Mutations in a minibinder against a DUF3788 domain-containing protein

The target was a DUF3788 domain-containing protein from Eubacteriales.

Target sequence: MQDVLPTNQDIKEMLGTEKYNVWECICNLIESLYEMDILRKNTSWNNWKYEHKYRRGGKTLCTLYAKDNCFCLQLVFGKAERDKFENEQHTYSEEIQSIYNNSTTYHDGKWMSFEPDISQLEDIGRLLRIKRRPNKK

Starting binder sequence: NKKIKKEFEKMSIAELYKQLRLLMKEIAEVGKEIIKELKKGNNEDNEELQELISKFYRLLDEYFILIEVLEEKEKKEKQ

Backbone model:
């Protein structure tokens, strides 16, 4: 039997107001562009407490992980997505370029995992479009 | 990678054994998902299968780092 999943208020208390506002902005961005299933799971791997996965048709768009005072956005880029990003890499902020270049590739997947900042919302939307074309527009 | 090792180094031996159990559970779950995807066929263009395999390798790398940290801490306690 799975433990009770956190409410939005529980996540807000976990992250604190400032980080929860960024979390909410990212979730709203994704949900405004994509009709996705949200797979929610309690976890304790690597000290994360909560997993919030956006997925449809057997394909994962991205995952958010939360723990006390911290969350991250995780995207996995296969070869096609890496080629696409690298072709336009210079148009992203230097911080996003650094995150990408410091991310490790395991087999075919490059794992971009970082704590988002509100200033990165446009770049995050572009990263999501590399993974999957929006289906709400 | 360097960041995950530093996180493990902050943990007690008891906390590391808890993390090891959770990591082994995750590895087993990913392994079961890989088997399910392999049984579907068409493995060459299966993006989900490729991401699962990628996750499996990442978890193995983390396992080896965790074991390294555990061995280092247990050696120091015996000295």
């Amino acid at each position: 039997m799975q433990d009770v999943l956190p409410t939005n208020q529980d996540i807000k208390e976990m992250l604190g107001t400032e980080k929860y506002n960024v979390w909410e902005c990212i979730c709203n961005l994704i949900e405004s562009l994509y009709e996705m299933d949200i797979l929610r799971k309690n976890t304790s791997w690597n000290n994360w407490k909560y997993e919030h996965k956006y997925r449809r048709g057997g394909k994962t768009l991205c995952t958010l992980y939360a723990k006390d005072n911290c969350f991250c956005l995780q995207l996995v880029f296969g070869k096609a997505e890496r080629d696409k990003f690298e072709n336009e890499q210079h148009t992203y902020s230097e911080e996003i370029q650094s995150i990408y270049n410091n991310s490790t590739t395991y087999h075919d997947g490059k794992w971009m995992s970082f704590e988002p900042d509100i200033s990165q919302l446009e770049d995050i939307g572009r990263l999501l479009r590399i993974k999957r074309r929006p289906n709400k527009k | 990678n360097k960041k995950i090792k530093k996180e493990f180094e902050k943990m007690s031996i008891a906390e590391l054994y808890k993390q090891l159990r959770l990591l082994m559970k995750e590895i087993a779950e990913v392994g079961k998902e890989i088997i399910k995807e392999l049984k579907k066929g068409n493995n060459e263009d299966n993006e989900e299968l490729q991401e699962l395999i990628s996750k499996f390798y990442r978890l193995l790398d983390e396992y080896f780092i965790l074991i390294e940290v555990l061995e280092e801490k247990e050696k120091k306690e015996k000295q």

All structures and changes in binding were computed, not measured.

For the Leu23 to Met variant, predicted affinity stayed level with the starting design, the first template (the best design so far). In binder helix 2, Leu23 had rested against target Trp45, while Met made no lasting contact, suggesting that this interaction contributed little.

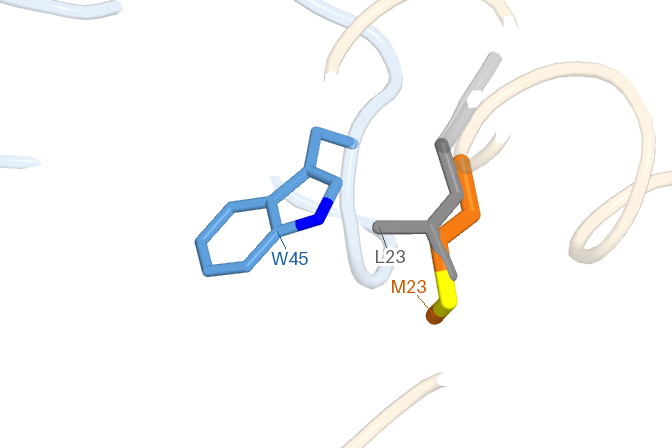
Leu23 to Met near target Trp45, with the old side chain gray, the new one orange and target residues blue. In every panel, a dashed line is a polar contact in that particular model; the text counts only contacts that most of the models share.

Mutating Arg58 to Met, in helix 3, made the modelled hold much tighter. Arg had lain against target Tyr106 and Trp111; Met kept both and added Trp45. A flexible, uncharged side chain probably suited this aromatic cluster better. The variant became the template.

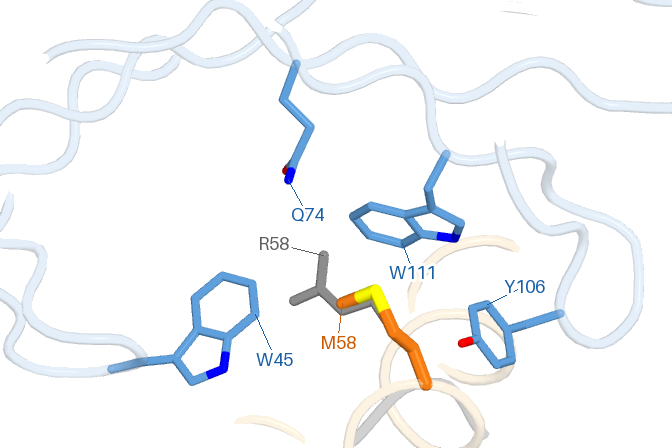
Arg58 to Met with target Trp45, Gln74, Tyr106 and Trp111.

Versus the template, Gln50 to Lys was predicted to bind about equally well. This helix 3 position lost its hydrogen bond to target His107, apparently at little cost. Gln50 was retained.

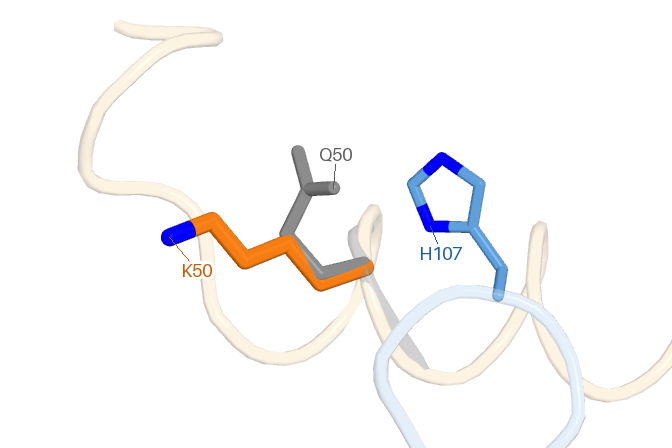
Gln50 to Lys beside target His107.

With Leu22 to Asn and Lys55 to Tyr together, predicted affinity fell. Position 22, in helix 2, still touched target Ser44, and position 55, in helix 3, still touched target Trp45 and Trp111. These contacts did not explain the decline, and neither mutation was kept.

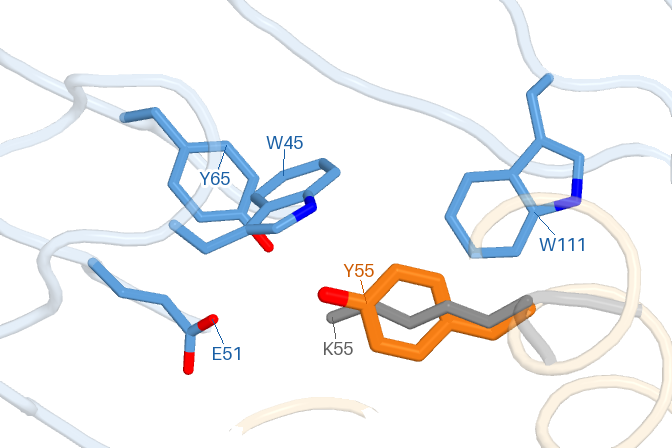
Lys55 to Tyr in the double variant, with target Trp45, Glu51, Tyr65 and Trp111.

Lys55 to Tyr alone loosened the computed hold. Tyr stayed against target Trp111 and hydrogen-bonded to Trp45, but binder Glu47, Glu48 and Glu62 each lost an interaction. The rigid ring may have disturbed the surrounding fit, and could account for the preceding result.

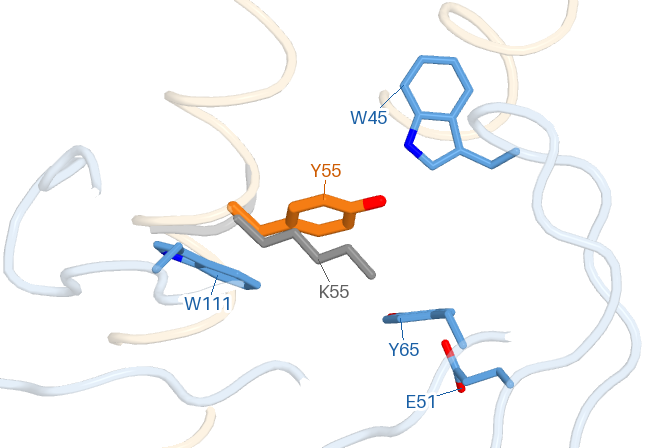
Lys55 to Tyr alone, with target Trp45, Glu51, Tyr65 and Trp111.

Leu22 to Asn combined with Lys32 to Gln was predicted to bind better than the template, and both were carried forward. Where Leu had only packed, the Asn amide also hydrogen-bonded to the backbone and side chain of target Ser44. Position 32, also in helix 2, had no stable contact before or after. The new bonds were a plausible cause, although neither mutation was tested alone.

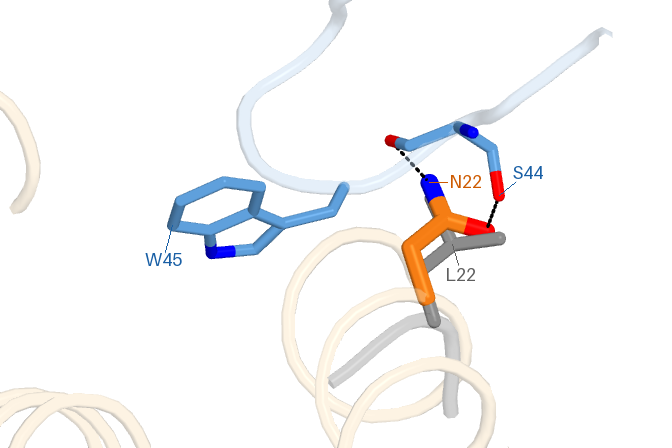
Leu22 to Asn with target Ser44 and Trp45.

For Phe8 to Tyr, in helix 1, predicted affinity stayed level. Phe had made no persistent contact and Tyr only grazed target Asn46, consistent with a peripheral position. The template was unchanged.

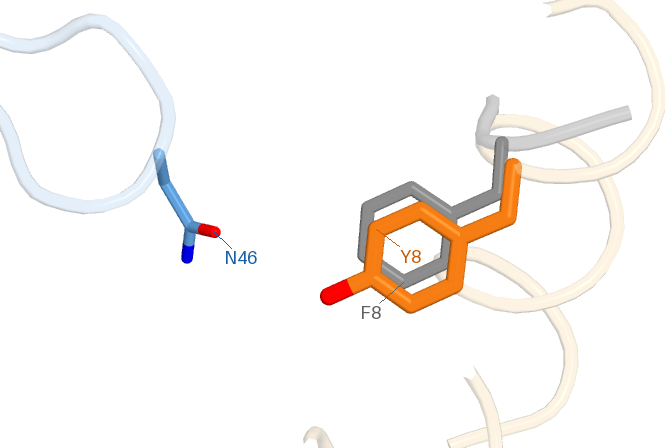
Phe8 to Tyr near target Asn46.

On this newer template, Lys55 to Tyr made the modelled hold much looser. Tyr preserved the packing against target Trp45 and Trp111 but lost the hydrogen bond from Lys to target Tyr65. Binder Glu37, Glu48 and Glu62 also lost contacts, again suggesting that the site accommodated a slender, charged chain better than a ring.

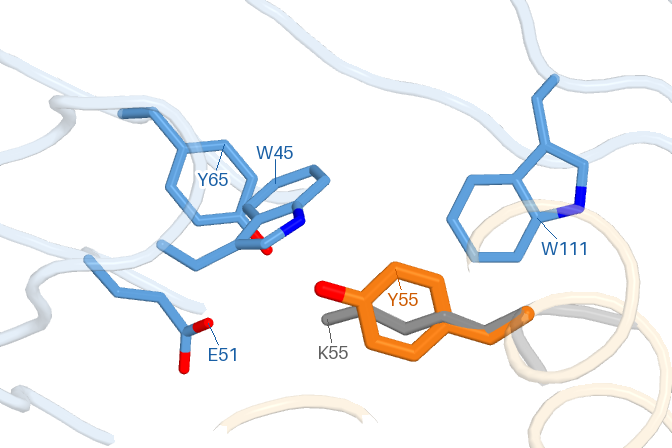
Lys55 to Tyr on the newer template, with target Trp45, Glu51, Tyr65 and Trp111.

The combination of Gln19 to Asn, Glu47 to Lys and Leu59 to Met was predicted to bind worse than the template and was dropped. Asn19, in helix 2, kept a hydrogen bond to target Asn47, and Met59, in helix 3, remained against target Trp45. Binder Glu47, also in helix 3, had formed salt bridges with target Lys59, Lys131 and Arg132. Lys lost them all and merely brushed target Glu81, making charge reversal the likeliest, though unisolated, cause.

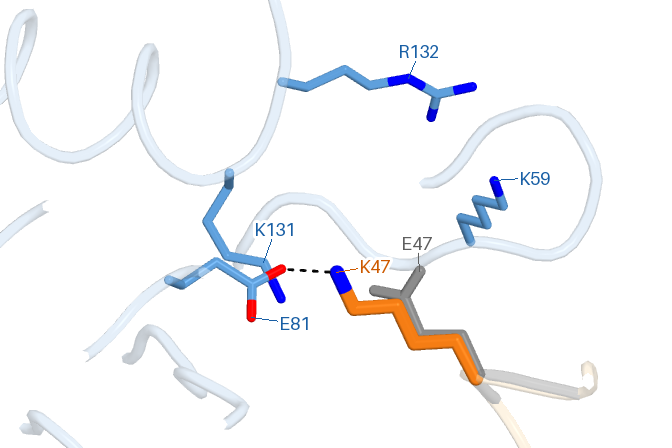
Glu47 to Lys with target Lys59, Glu81, Lys131 and Arg132.

Pairing Phe8 to Tyr with Lys75 to Ala left predicted affinity about level, and neither was adopted. Tyr8 again skimmed target Asn46, while position 75, near the end of helix 3, engaged the target in neither form.

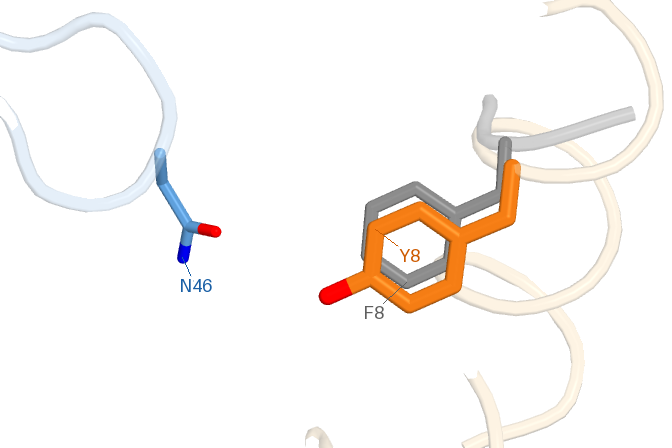
Phe8 to Tyr in the paired variant, near target Asn46.

Together, Gln19 to Asn, Glu48 to Leu and Glu62 to Phe tightened the computed hold, giving a new template. Asn19 maintained the bond to target Asn47. In helix 3, Glu48 had formed a salt bridge with target Arg55 and a hydrogen bond with Thr60; Leu instead lay against target Gly58, with a hydrogen bond between their backbones. Binder Glu51 took over both former partners. Further along that helix, Phe62 gave up hydrogen bonds to target Trp45 and Asn46 but still packed against Trp45. Added nonpolar contact with preserved charge pairing may explain the gain, but no single mutation could be credited.

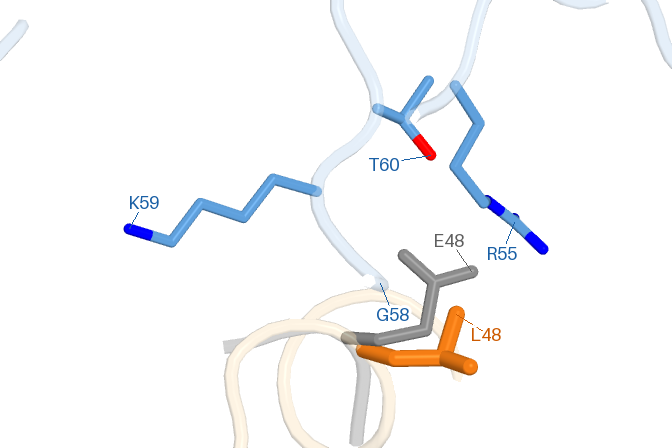
Glu48 to Leu with target Arg55, Gly58, Lys59 and Thr60.

Versus the template, Glu26 to Arg with Leu59 to Ala was predicted to bind far worse. In helix 2, Glu26 had paired with target Lys41, and both original residues had touched target Trp45. The variant could not be placed reliably on the target, so its contacts were unknown. Charge reversal, lost nonpolar bulk or both could have been responsible.

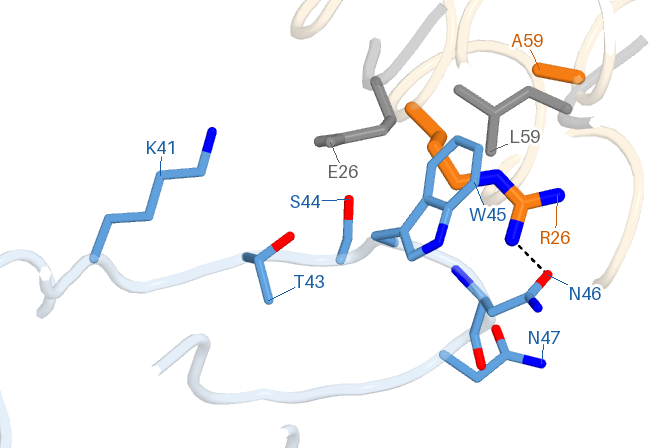
Glu26 to Arg and Leu59 to Ala, with target Lys41, Thr43, Ser44, Trp45, Asn46 and Asn47.

For Glu26 to Arg with Ile53 to Met, predicted affinity fell sharply. Met53, in helix 3, lay against target His107 as Ile had. Arg26, however, replaced the salt bridge to target Lys41 with a close approach of positive charges. Repulsion would fit both Arg26 variants, although each carried a second mutation. Neither was adopted.

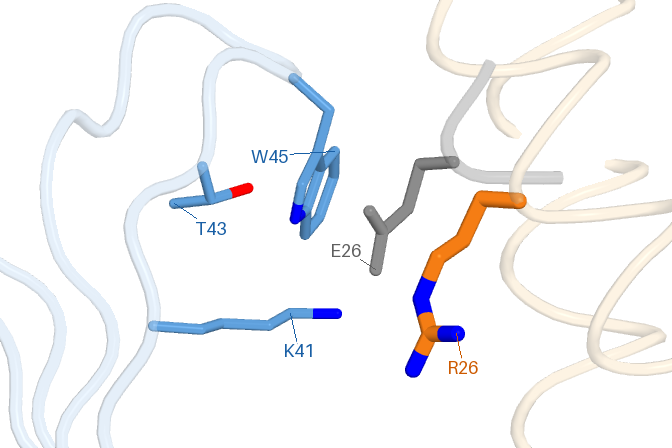
Glu26 to Arg with target Lys41, Thr43 and Trp45.

Combining Met11 to Thr, Ser54 to Gln and Met58 to Phe made the modelled hold far looser. Loop position 11 lost only a marginal contact with target Asn47, and Phe58 touched the same aromatic residues as Met. In helix 3, Ser54 had hydrogen-bonded to target Trp111 and the Tyr106 backbone; the longer Gln bonded to the His107 backbone instead. Binder Asn19, Asn22 and Leu48 also lost hydrogen bonds. Extra bulk at 54 or 58 may have displaced the binder, and the template was retained.

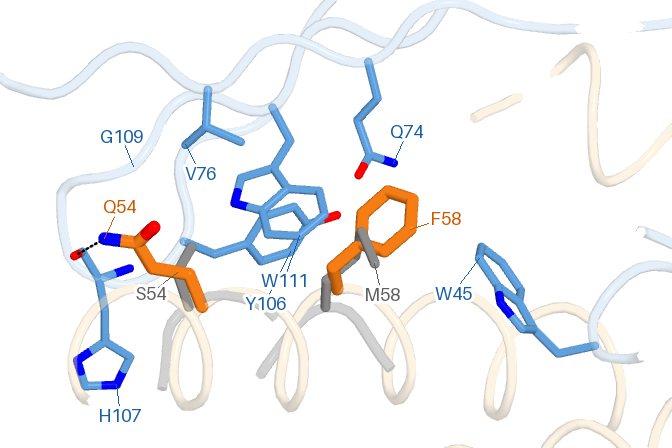
Ser54 to Gln and Met58 to Phe, with target Trp45, Gln74, Val76, Tyr106, His107, Gly109 and Trp111.

Asp61 to Leu, in helix 3, was predicted to bind much worse than the template. Leu still touched target Tyr106 but could not reproduce the hydrogen bond made by Asp. Binder Leu48, Gln50 and Glu51 lost interactions too, despite new contacts elsewhere with target Asn46. The Asp61 bond probably helped position the helix.

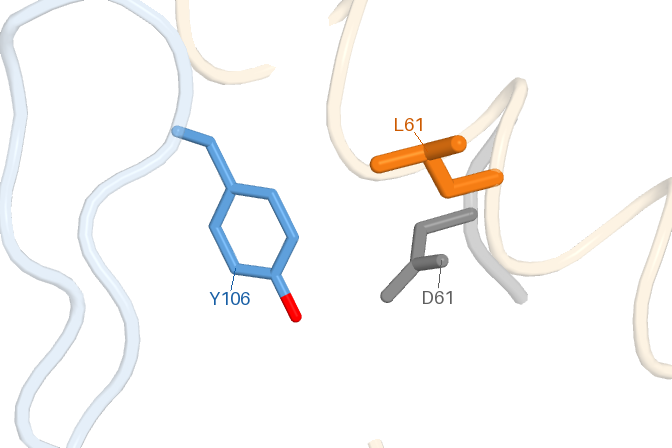
Asp61 to Leu beside target Tyr106.

For Phe62 to Thr, predicted affinity fell. The small, polar Thr lost the contact with target Trp45, suggesting that this position needed enough length to reach that ring.

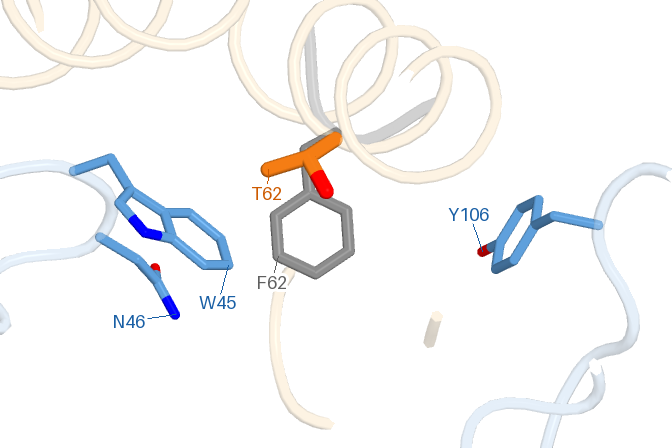
Phe62 to Thr with target Trp45, Asn46 and Tyr106.

The best design therefore carried Gln19 to Asn, Leu22 to Asn, Lys32 to Gln, Glu48 to Leu, Arg58 to Met and Glu62 to Phe. It had a confidently modelled interface and was predicted to bind far better than the starting design.

Final binder sequence: NKKIKKEFEKMSIAELYKNLRNLMKEIAEVGQEIIKELKKGNNEDNELLQELISKFYMLLDFYFILIEVLEEKEKKEKQ

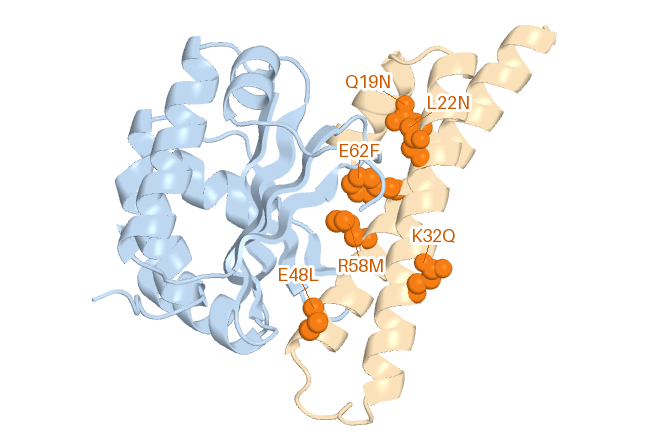
The final complex, with the target pale blue, the binder pale orange and side chains that differ from the start as orange spheres.

Overall, the predictions favored a binder that covered target Trp45, Tyr106 and Trp111 with nonpolar side chains from helix 3. Met58 had the clearest support, with Leu59 and Phe62 adding contact with Trp45. Around this core, they favored Asp61 bonding to target Tyr106 and Lys55 reaching target Tyr65 and Glu51. Evidence from combined mutations also supported a small hydrogen-bonding residue at binder position 54, amides at 19 and 22 facing the target's Ser44 to Asn47 loop, and Leu48 against target Gly58. Acidic binder residues suited the target's positive charges, with Glu26 and Glu29 at Lys41 and Glu51 at Arg55. Binder positions 8, 23, 50 and 75 tolerated the substitutions tried. The predictions argued against Tyr at 55, Leu at 61 and Thr at 62 and, less directly, against positive charge at 26 or 47 and added bulk at 54 and 58 together.